The starting design was an antibody Fv, with a heavy chain (HC) and a light chain (LC), and it had no well-defined position on its target, a phage protein from Candidatus Falkowbacteria (possibly a single domain). All structures and binding effects described here were predicted by computation, not measured.

Target sequence: MELKDVTKNLRSQTHYRLEQKFKRMMRTNPRYRNLDKENQKLIIDLIEHEKSKAVRGIKTSGFSVRKELYHLYQNRIKLGLTYNDLDQIKELLESFKD

Starting design: VH: DVQLQESGPSLVKPSQTLSLTCSVTGDSDTFRYVSWIRKFPGNRLEYMGYVFYSGNTYYNPSLKSRISITRDTSKNQYYLDLNSVTTEDTATYYCANNRLRYWGQGTLVTVSA VL: DIVLTQSPATLSVTPGNSVSLSCRASQSVDDDLHWYQQKSHESPRLLIKYASKLHSGIPSRFSGSGSGTDFTLSINSVETEDFGMYFCQQDDSPLYTFGGGTKLEIK

Co-folded model of the target and the binder:
Amino acid sequence: MELKDVTKNLRSQTHYRLEQKFKRMMRTNPRYRNLDKENQKLIIDLIEHEKSKAVRGIKTSGFSVRKELYHLYQNRIKLGLTYNDLDQIKELLESFKD
Amino acid sequence: DVQLQESGPSLVKPSQTLSLTCSVTGDSDTFRYVSWIRKFPGNRLEYMGYVFYSGNTYYNPSLKSRISITRDTSKNQYYLDLNSVTTEDTATYYCANNRLRYWGQGTLVTVSA
Amino acid sequence: DIVLTQSPATLSVTPGNSVSLSCRASQSVDDDLHWYQQKSHESPRLLIKYASKLHSGIPSRFSGSGSGTDFTLSINSVETEDFGMYFCQQDDSPLYTFGGGTKLEIK
Repeated sequence: MELKDVTKNLRSQTHYRLEQKFKRMMRTNPRYRNLDKENQKLIIDLIEHEKSKAVRGIKTSGFSVRKELYHLYQNRIKLGLTYNDLDQIKELLESFKD
Repeated sequence: DVQLQESGPSLVKPSQTLSLTCSVTGDSDTFRYVSWIRKFPGNRLEYMGYVFYSGNTYYNPSLKSRISITRDTSKNQYYLDLNSVTTEDTATYYCANNRLRYWGQGTLVTVSA
Repeated sequence: DIVLTQSPATLSVTPGNSVSLSCRASQSVDDDLHWYQQKSHESPRLLIKYASKLHSGIPSRFSGSGSGTDFTLSINSVETEDFGMYFCQQDDSPLYTFGGGTKLEIK
């Protein structure tokens, strides 16, 4: 299961269904399997944020993605994130652009 | 480190709206939401809901008709409004950051005539 | 709603002895089960996250185990500062819920 599969039809998904799909992706996709569990939850939180925007009809922009990534990089140590974690999160956030 | 502090009235009359403020310091916009939790007399904890910095909310279904959780991004403050309170809403109210890693001190709110 | 059932409700122990506290979930929460301590007039304090991960600054005499529905908090060689309430909490899915608590008291 790829990230695009998890985020497909995001507007109509319930929180529970989205979390279950995300957990399945984490279990079955080697790219995300080794991500620390705290950072797995961070990725779920990011998905919920983008779901909230999609439900409200707010389009994701490249500027919004860069702003979020900048905040993550500035807070990396406080959040317990590695640079590899940030690369995975970057890919996730870029998947929500138009 | 994140620090949270609740503020608001300690006494509210039945049928009024309970309004509380959570002030957050040391947090960044990358922390996604603040939660409200209350502890009743007798040590029962109840999750009330959360608000994302974007304004997106989740509410405990048992409170959905009465609860509003909001945020002022310019002040880094989060607000709880609970309408039409009764004596059964007497509790200690806490705010916490996402995933409940850091909790405020708590504020006791008594609902009494 | 996911119900978390803690047992025993009260646990009396002599300092220096070891104890285990139980939390059982009404359905699987995977490892999204967390343990908190709350002493009188204090806020809850996170001890264990994700069933078994010791939170920063928490003494190593605390440990957690389990997954799915059955979870255990263990305290090796209880100290007098450990007496108080212990709660489990799940964040696998909303509504997030807490157990009813276990009171740890001096025997």

Numbering is sequential along each chain. Binder residues are marked HC or LC, and unmarked residues belong to the target. Each variant was compared with the reference, the best design up to that point.

## Variant 1: HC 32 and LC 30

HC Arg32 to Asp in CDR-H1 was paired with LC Asp30 to Gly in CDR-L1. Neither original residue had an identifiable partner. The variant was probably inferior by the score and was set aside. It too lacked a reliable pose, so contacts offered no explanation.

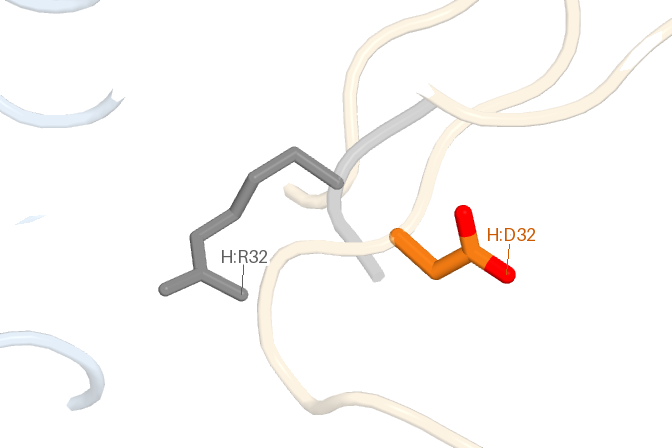
HC Arg32 to Asp, with the old binder overlaid on the new pose and no target residue near enough to draw (old side chains are gray, new ones orange and target residues blue throughout the close-ups). Each close-up shows one of several predicted models, with close polar atoms joined by dashes; the text follows the consensus of the predictions, so the two can differ.

## Variant 2: HC 29

HC Asp29 to Trp put a large ring at a CDR-H1 position with no established contacts. The score was about level, and the starting design remained the reference. The tryptophan lay against Asn75, to no evident benefit.

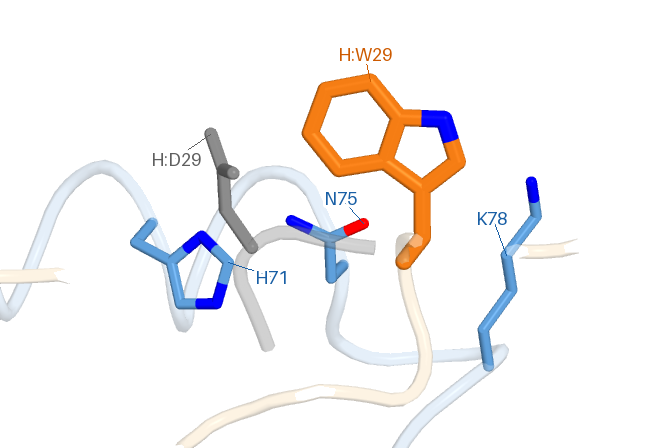
HC Asp29 to Trp beside His71, Asn75 and Lys78, with the old binder overlaid on the new pose.

## Variant 3: HC 54 and LC 94

HC Ser54 to Asp in CDR-H2 came with LC Pro94 to Tyr in CDR-L3, both at sites without known partners. By the score this variant was far superior, and it became the reference.

The binder now had a defined pose on a largely helical surface. HC Asp54 hydrogen-bonded to His49, and LC Tyr94 packed against Glu48. A carboxylate suits a histidine donor, and tyrosine offers a broad packing face, but the two contributions could not be separated.

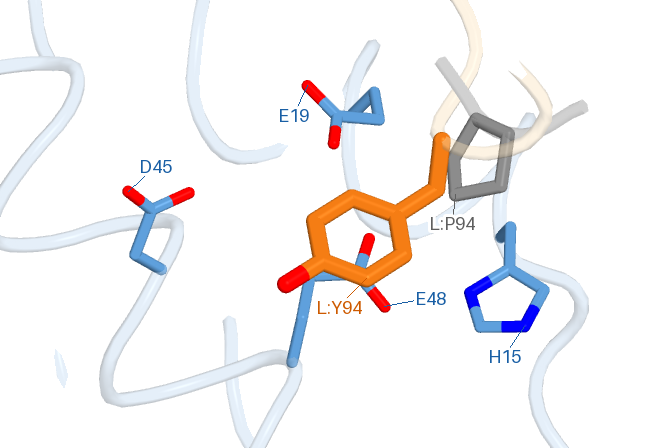
LC Pro94 to Tyr near His15, Glu19, Asp45 and Glu48, with the old binder overlaid on the new pose.

## Variant 4: HC 99 and LC 92

The mutations were HC Arg99 to Lys in CDR-H3 and LC Asp92 to Tyr in CDR-L3. The arginine had formed a salt bridge with Asp45 while lying against the like-charged Lys41, and the aspartate had paired with Lys23.

The variant proved far inferior by the score and was dropped. No dependable pose remained. Lysine kept the charge without arginine's flat, multi-donor head, and tyrosine removed a charge altogether, so either could have been responsible.

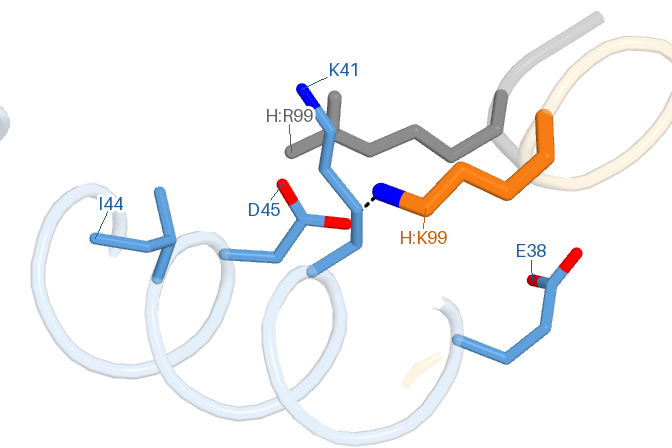
HC Arg99 to Lys among Glu38, Lys41, Ile44 and Asp45.

## Variant 5: LC 30 and LC 32

LC Asp30 to Trp and LC Asp32 to Glu both altered CDR-L1. The first aspartate had formed a salt bridge with Lys23, the second with Lys37 and Lys41. The score ranked this variant inferior, and the reference stood.

LC Trp30 packed on Arg27, while LC Glu32 paired only with Lys37. The added packing apparently did not repay the lost charge pairs, and the longer acid seemed less well placed to reach both lysines.

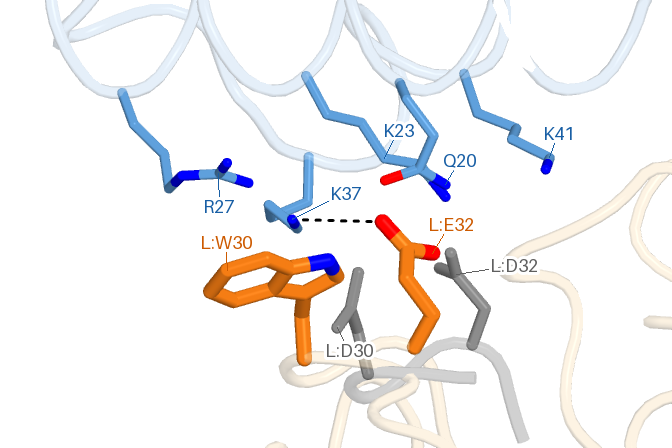
LC Asp30 to Trp and LC Asp32 to Glu near Lys23, Arg27, Lys37 and Lys41.

## Variant 6: LC 50

LC Tyr50 to Lys replaced a CDR-L2 ring that had rested on Lys37, Glu38 and Lys41 and hydrogen-bonded to Glu38. This single mutation was far inferior by the score and was rejected. The pose became uncertain, plausibly because the ring's packing was gone and a positive charge had arrived beside two target lysines.

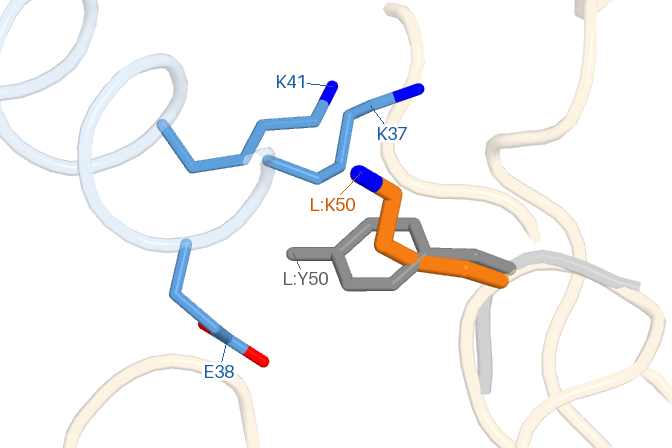
LC Tyr50 to Lys near Lys37, Glu38 and Lys41, with the variant overlaid on the earlier pose.

## Variant 7: HC 54 and HC 101

HC Asp54 to Tyr was combined with HC Arg101 to His in CDR-H3. The aspartate had hydrogen-bonded to His49, and the arginine had formed a salt bridge with Glu38. Inferior by the score, the pair was not kept.

HC Tyr54 packed on His49 and Glu68 and hydrogen-bonded to the latter's backbone. HC His101 made only a hydrogen bond to Glu38, which also lost its salt bridge with the framework residue LC Lys49. Leaving that acid without charged partners may have contributed.

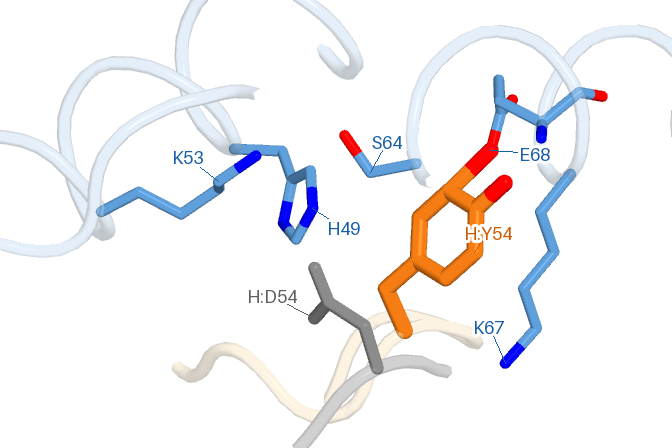
HC Asp54 to Tyr near His49, Lys53, Lys67 and Glu68.

## Variant 8: LC 50

LC Tyr50 to Gln put a neutral amide in place of the ring that had spanned Lys37, Glu38 and Lys41. The result was inferior by the score, so the tyrosine stayed.

Glutamine touched only Lys37. Elsewhere HC Arg32 gained a salt bridge with Glu68, and HC Asp29 lost its backbone hydrogen bond to His71. Since even an uncharged replacement fell short, the ring's breadth and its bond to Glu38 probably mattered in themselves.

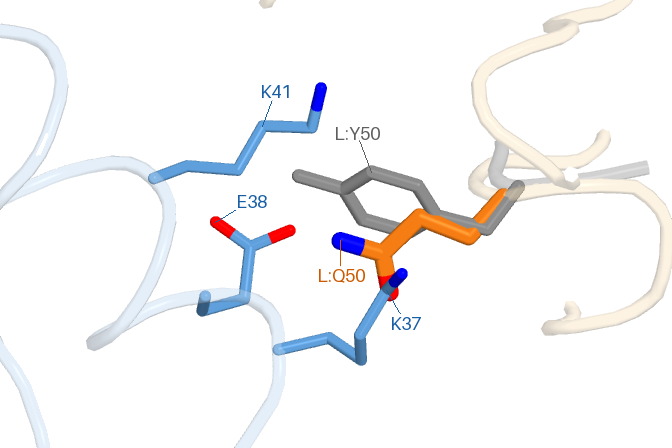
LC Tyr50 to Gln beside Lys37, Glu38 and Lys41.

## Variant 9: HC 31 and LC 50

HC Phe31 to Trp enlarged a CDR-H1 residue that had only grazed His71, and LC Tyr50 to Ala removed the ring from Lys37, Glu38 and Lys41. The score placed the variant far inferior to the reference, and it was discarded.

HC Trp31 found no stable contact, LC Ala50 scarcely reached Lys37, and HC Arg32 came off Leu42. Losing the tyrosine was a likely cause, given the earlier substitutions there, though the tryptophan may have added to the cost.

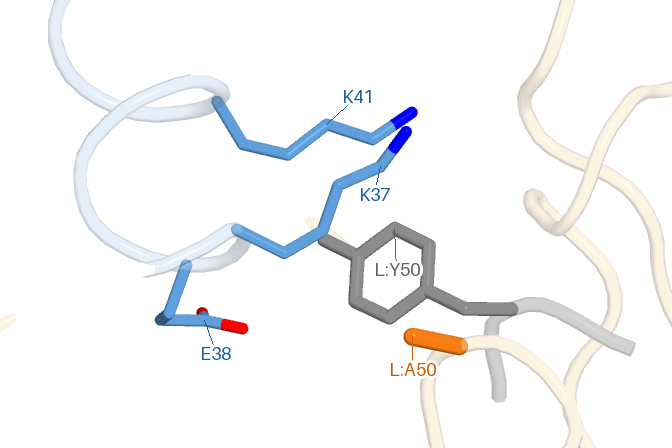
LC Tyr50 to Ala beside Lys37, Glu38 and Lys41.

## Variant 10: HC 54

HC Asp54 to Tyr was now made alone, again replacing the hydrogen-bond partner of His49. It was inferior by the score, and the aspartate was retained.

The tyrosine packed on His49 and hydrogen-bonded to Glu68. CDR-H1 contacts shifted: HC Thr30 met His71 and HC Phe31 met Leu42 and Leu46, but HC Asp29 lost His71 and HC Arg32 lost Leu42. His49 seemed better served by a small acceptor than by a bulky ring.

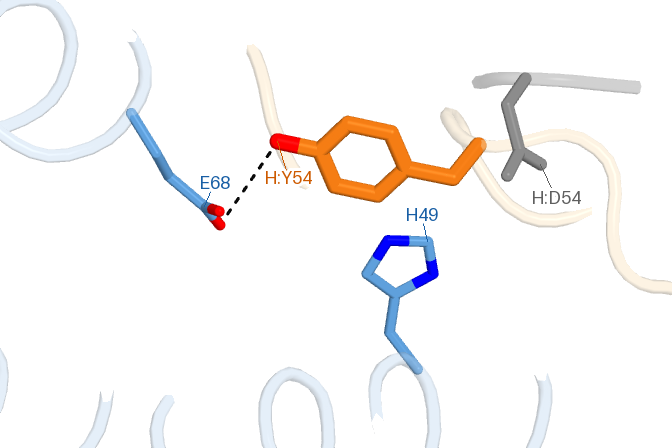
HC Asp54 to Tyr near His49 and Glu68, with the old binder overlaid on the new pose.

## Variant 11: HC 52

HC Phe52 to Asp exchanged a CDR-H2 ring that had packed on His49 for a short acid. The variant was superior by the score and took over as the reference.

The aspartate itself only brushed His49, but its neighbours changed partners. HC Tyr53 hydrogen-bonded to His49, while HC Asn56 stopped packing on it. HC Arg32 moved from Leu42 to Leu46 and formed a salt bridge with Glu68. The gain was probably indirect, with the smaller side chain letting nearby residues settle.

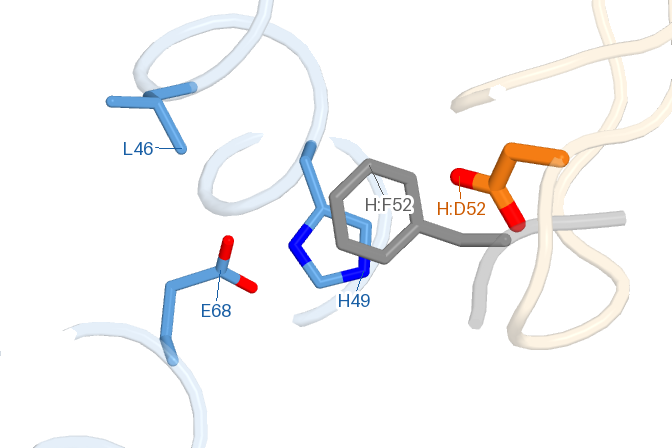
HC Phe52 to Asp near Leu46, His49 and Glu68.

## Variant 12: HC 99 and LC 91

HC Arg99 to Val accompanied LC Asp91 to Tyr in CDR-L3. The arginine had paired with Asp45 and lain along Lys41, which the aspartate had held through a salt bridge and a backbone hydrogen bond.

This combination was far inferior by the score and went no further. Its pose could not be established. Both mutations removed charges from one network, in which LC Asp91 may have offset the repulsion between HC Arg99 and Lys41, but neither was tested alone.

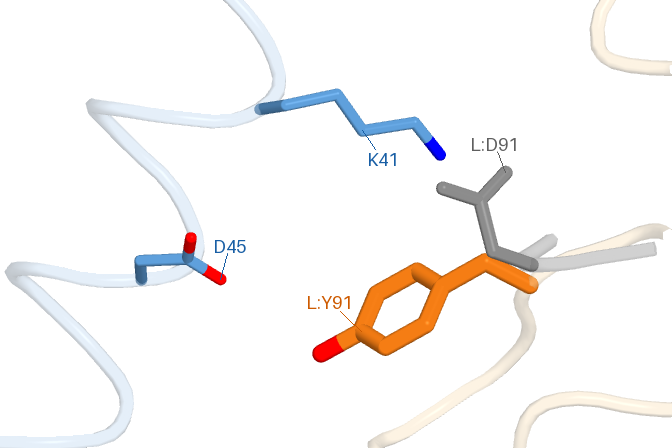
LC Asp91 to Tyr near Lys41 and Asp45, with the variant overlaid on the earlier pose.

## Variant 13: HC 33 and LC 93

HC Tyr33 to Arg in CDR-H1 and LC Ser93 to Gly in CDR-L3 replaced residues that had made only glancing contact with Asp45 and Glu19, respectively. By the score the variant was far inferior, leaving the reference unchanged.

HC Arg33 formed a salt bridge with Asp45, and HC Asn98 hydrogen-bonded to the same acid, while LC Gly93 made no lasting contact. HC Thr30, however, came away from Asn75, Lys78 and Leu79. That loss may have outweighed the gains, a reminder that a new salt bridge has to be judged with the whole interface.

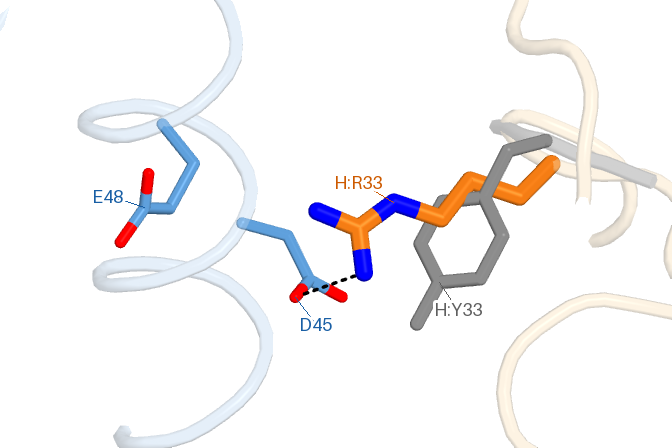
HC Tyr33 to Arg beside Asp45 and Glu48.

## Variant 14: HC 56 and LC 94

HC Asn56 to Leu in CDR-H2 was joined by LC Tyr94 to Arg. The asparagine had packed on Ser52 and Arg56 and hydrogen-bonded to the latter. The tyrosine had packed on Glu48 and hydrogen-bonded to Asp45. The score rated the variant superior, and both mutations entered the reference.

HC Leu56 lay across His49, Ser52 and Lys53, and the backbone hydrogen bond to Arg56 passed from HC Asp54 to HC Thr57. LC Arg94 hydrogen-bonded to His15 and packed on both His15 and Glu48. Nonpolar packing along the helix and a long cation near an acid could each have helped.

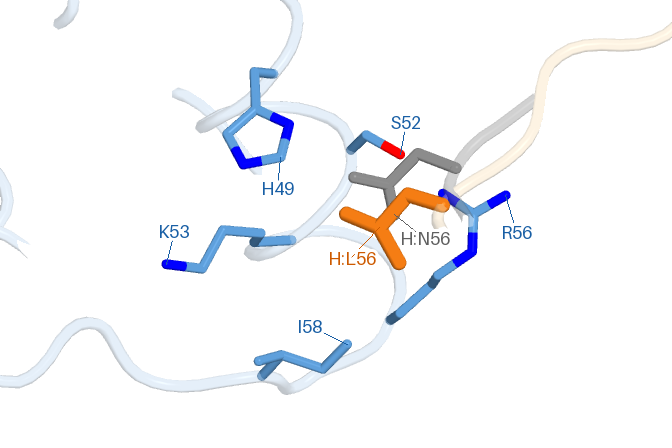
HC Asn56 to Leu near His49, Ser52, Lys53, Arg56 and Ile58.

## Variant 15: HC 30 and HC 100

HC Thr30 to Ile changed the CDR-H1 residue nestled against Asn75, Lys78 and Leu79, and HC Leu100 to Gly changed a CDR-H3 residue with no persistent target contact. The variant came out inferior by the score and was not adopted.

HC Ile30 kept Lys78 and Leu79 but lost Asn75, although LC Arg94 gained a salt bridge with Glu48. Threonine may have fitted this partly polar site better, or HC Gly100, also out of contact, may have loosened its loop.

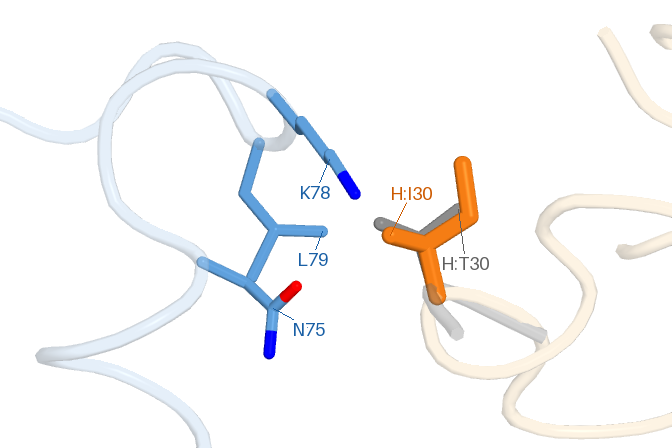
HC Thr30 to Ile against Asn75, Lys78 and Leu79.

## Variant 16: HC 30 and LC 94

HC Thr30 to Ala was made with LC Arg94 to Lys. The threonine had touched Asn75, Lys78 and Leu79, and the arginine had engaged His15 and Glu48. The score again indicated an inferior design, so the reference held.

HC Ala30 touched only His71, and LC Lys94 packed on His15 without the hydrogen bond or the Glu48 contact. HC Tyr53 also lost a hydrogen bond to Glu68. Both replacements covered less of the target, which probably explained the decline.

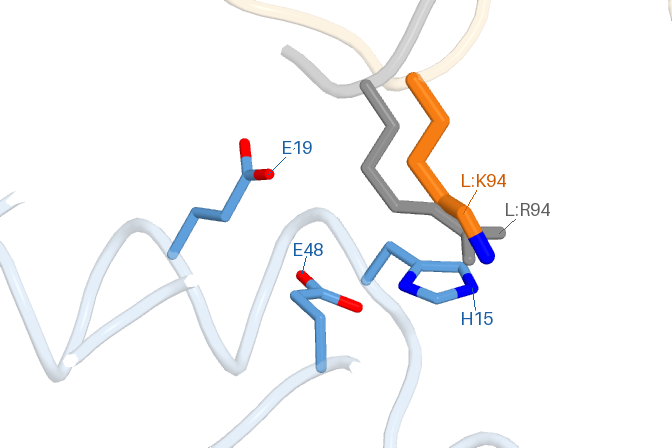
LC Arg94 to Lys near His15, Glu19 and Glu48.

## Variant 17: HC 32 and LC 94

HC Arg32 to Trp was paired with LC Arg94 to Gly. The HC arginine had packed on Leu42 and Leu46 and formed a salt bridge with Glu68, while the LC arginine had spanned His15 and Glu48. Far inferior by the score, the variant was abandoned.

HC Trp32 kept both leucines but could not pair with Glu68, and LC Gly94 made only a backbone hydrogen bond to His15. HC Asp29 lost His71, and HC Thr30 lost Asn75 and Lys78. Weakening both ends of the interface was the likely cause, with each mutation's share unknown.

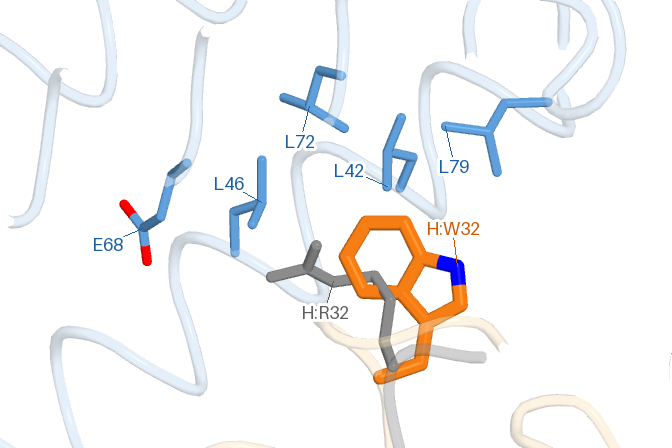
HC Arg32 to Trp among Leu42, Leu46, Glu68, Leu72 and Leu79.

## The final design and the target's preferences

Variant 14 was the best overall, far superior to the start by the score and with a confidently predicted interface. It carried HC Phe52 to Asp, HC Ser54 to Asp, HC Asn56 to Leu and LC Pro94 to Arg, the last by way of tyrosine.

Final design: VH: DVQLQESGPSLVKPSQTLSLTCSVTGDSDTFRYVSWIRKFPGNRLEYMGYVDYDGLTYYNPSLKSRISITRDTSKNQYYLDLNSVTTEDTATYYCANNRLRYWGQGTLVTVSA VL: DIVLTQSPATLSVTPGNSVSLSCRASQSVDDDLHWYQQKSHESPRLLIKYASKLHSGIPSRFSGSGSGTDFTLSINSVETEDFGMYFCQQDDSRLYTFGGGTKLEIK

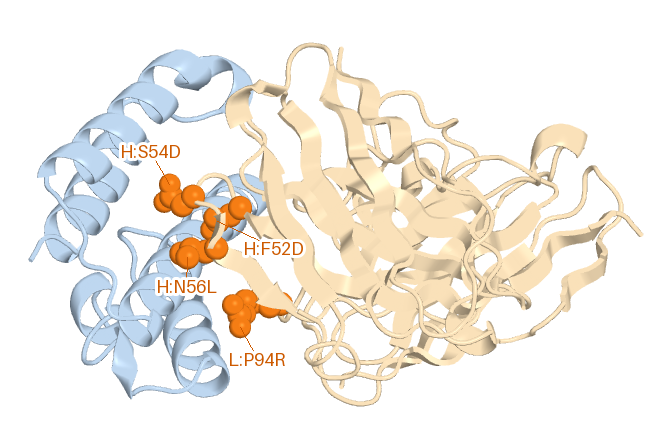
The whole final complex, with the target pale blue, the binder pale orange and side chains that differ from the start as orange spheres.

The predictions favored a binder that matched the target's charges patch by patch. LC Asp30 and LC Asp92 met Lys23, while LC Asp31, LC Asp32 and LC Asp91 served Lys37 and Lys41. Among the target's acids, Asp45 paired with HC Arg99, Glu38 with HC Arg101 and LC Lys49, and Glu68 with HC Arg32, which also covered Leu42 and Leu46.

Single mutations gave the firmest evidence, favoring tyrosine at LC 50 and aspartate at HC 52 and HC 54, both of which hydrogen-bonded to His49 in the final model. Paired mutations gave more tentative support to leucine at HC 56, threonine at HC 30 and arginine at LC 94.

The predictions argued against bulky rings at HC 52 or HC 54, against replacing LC Tyr50, and against giving up existing salt bridges for bulk. Even swaps that preserved charge appeared only in inferior variants, though always beside a second mutation, suggesting that side-chain length and shape mattered along with charge.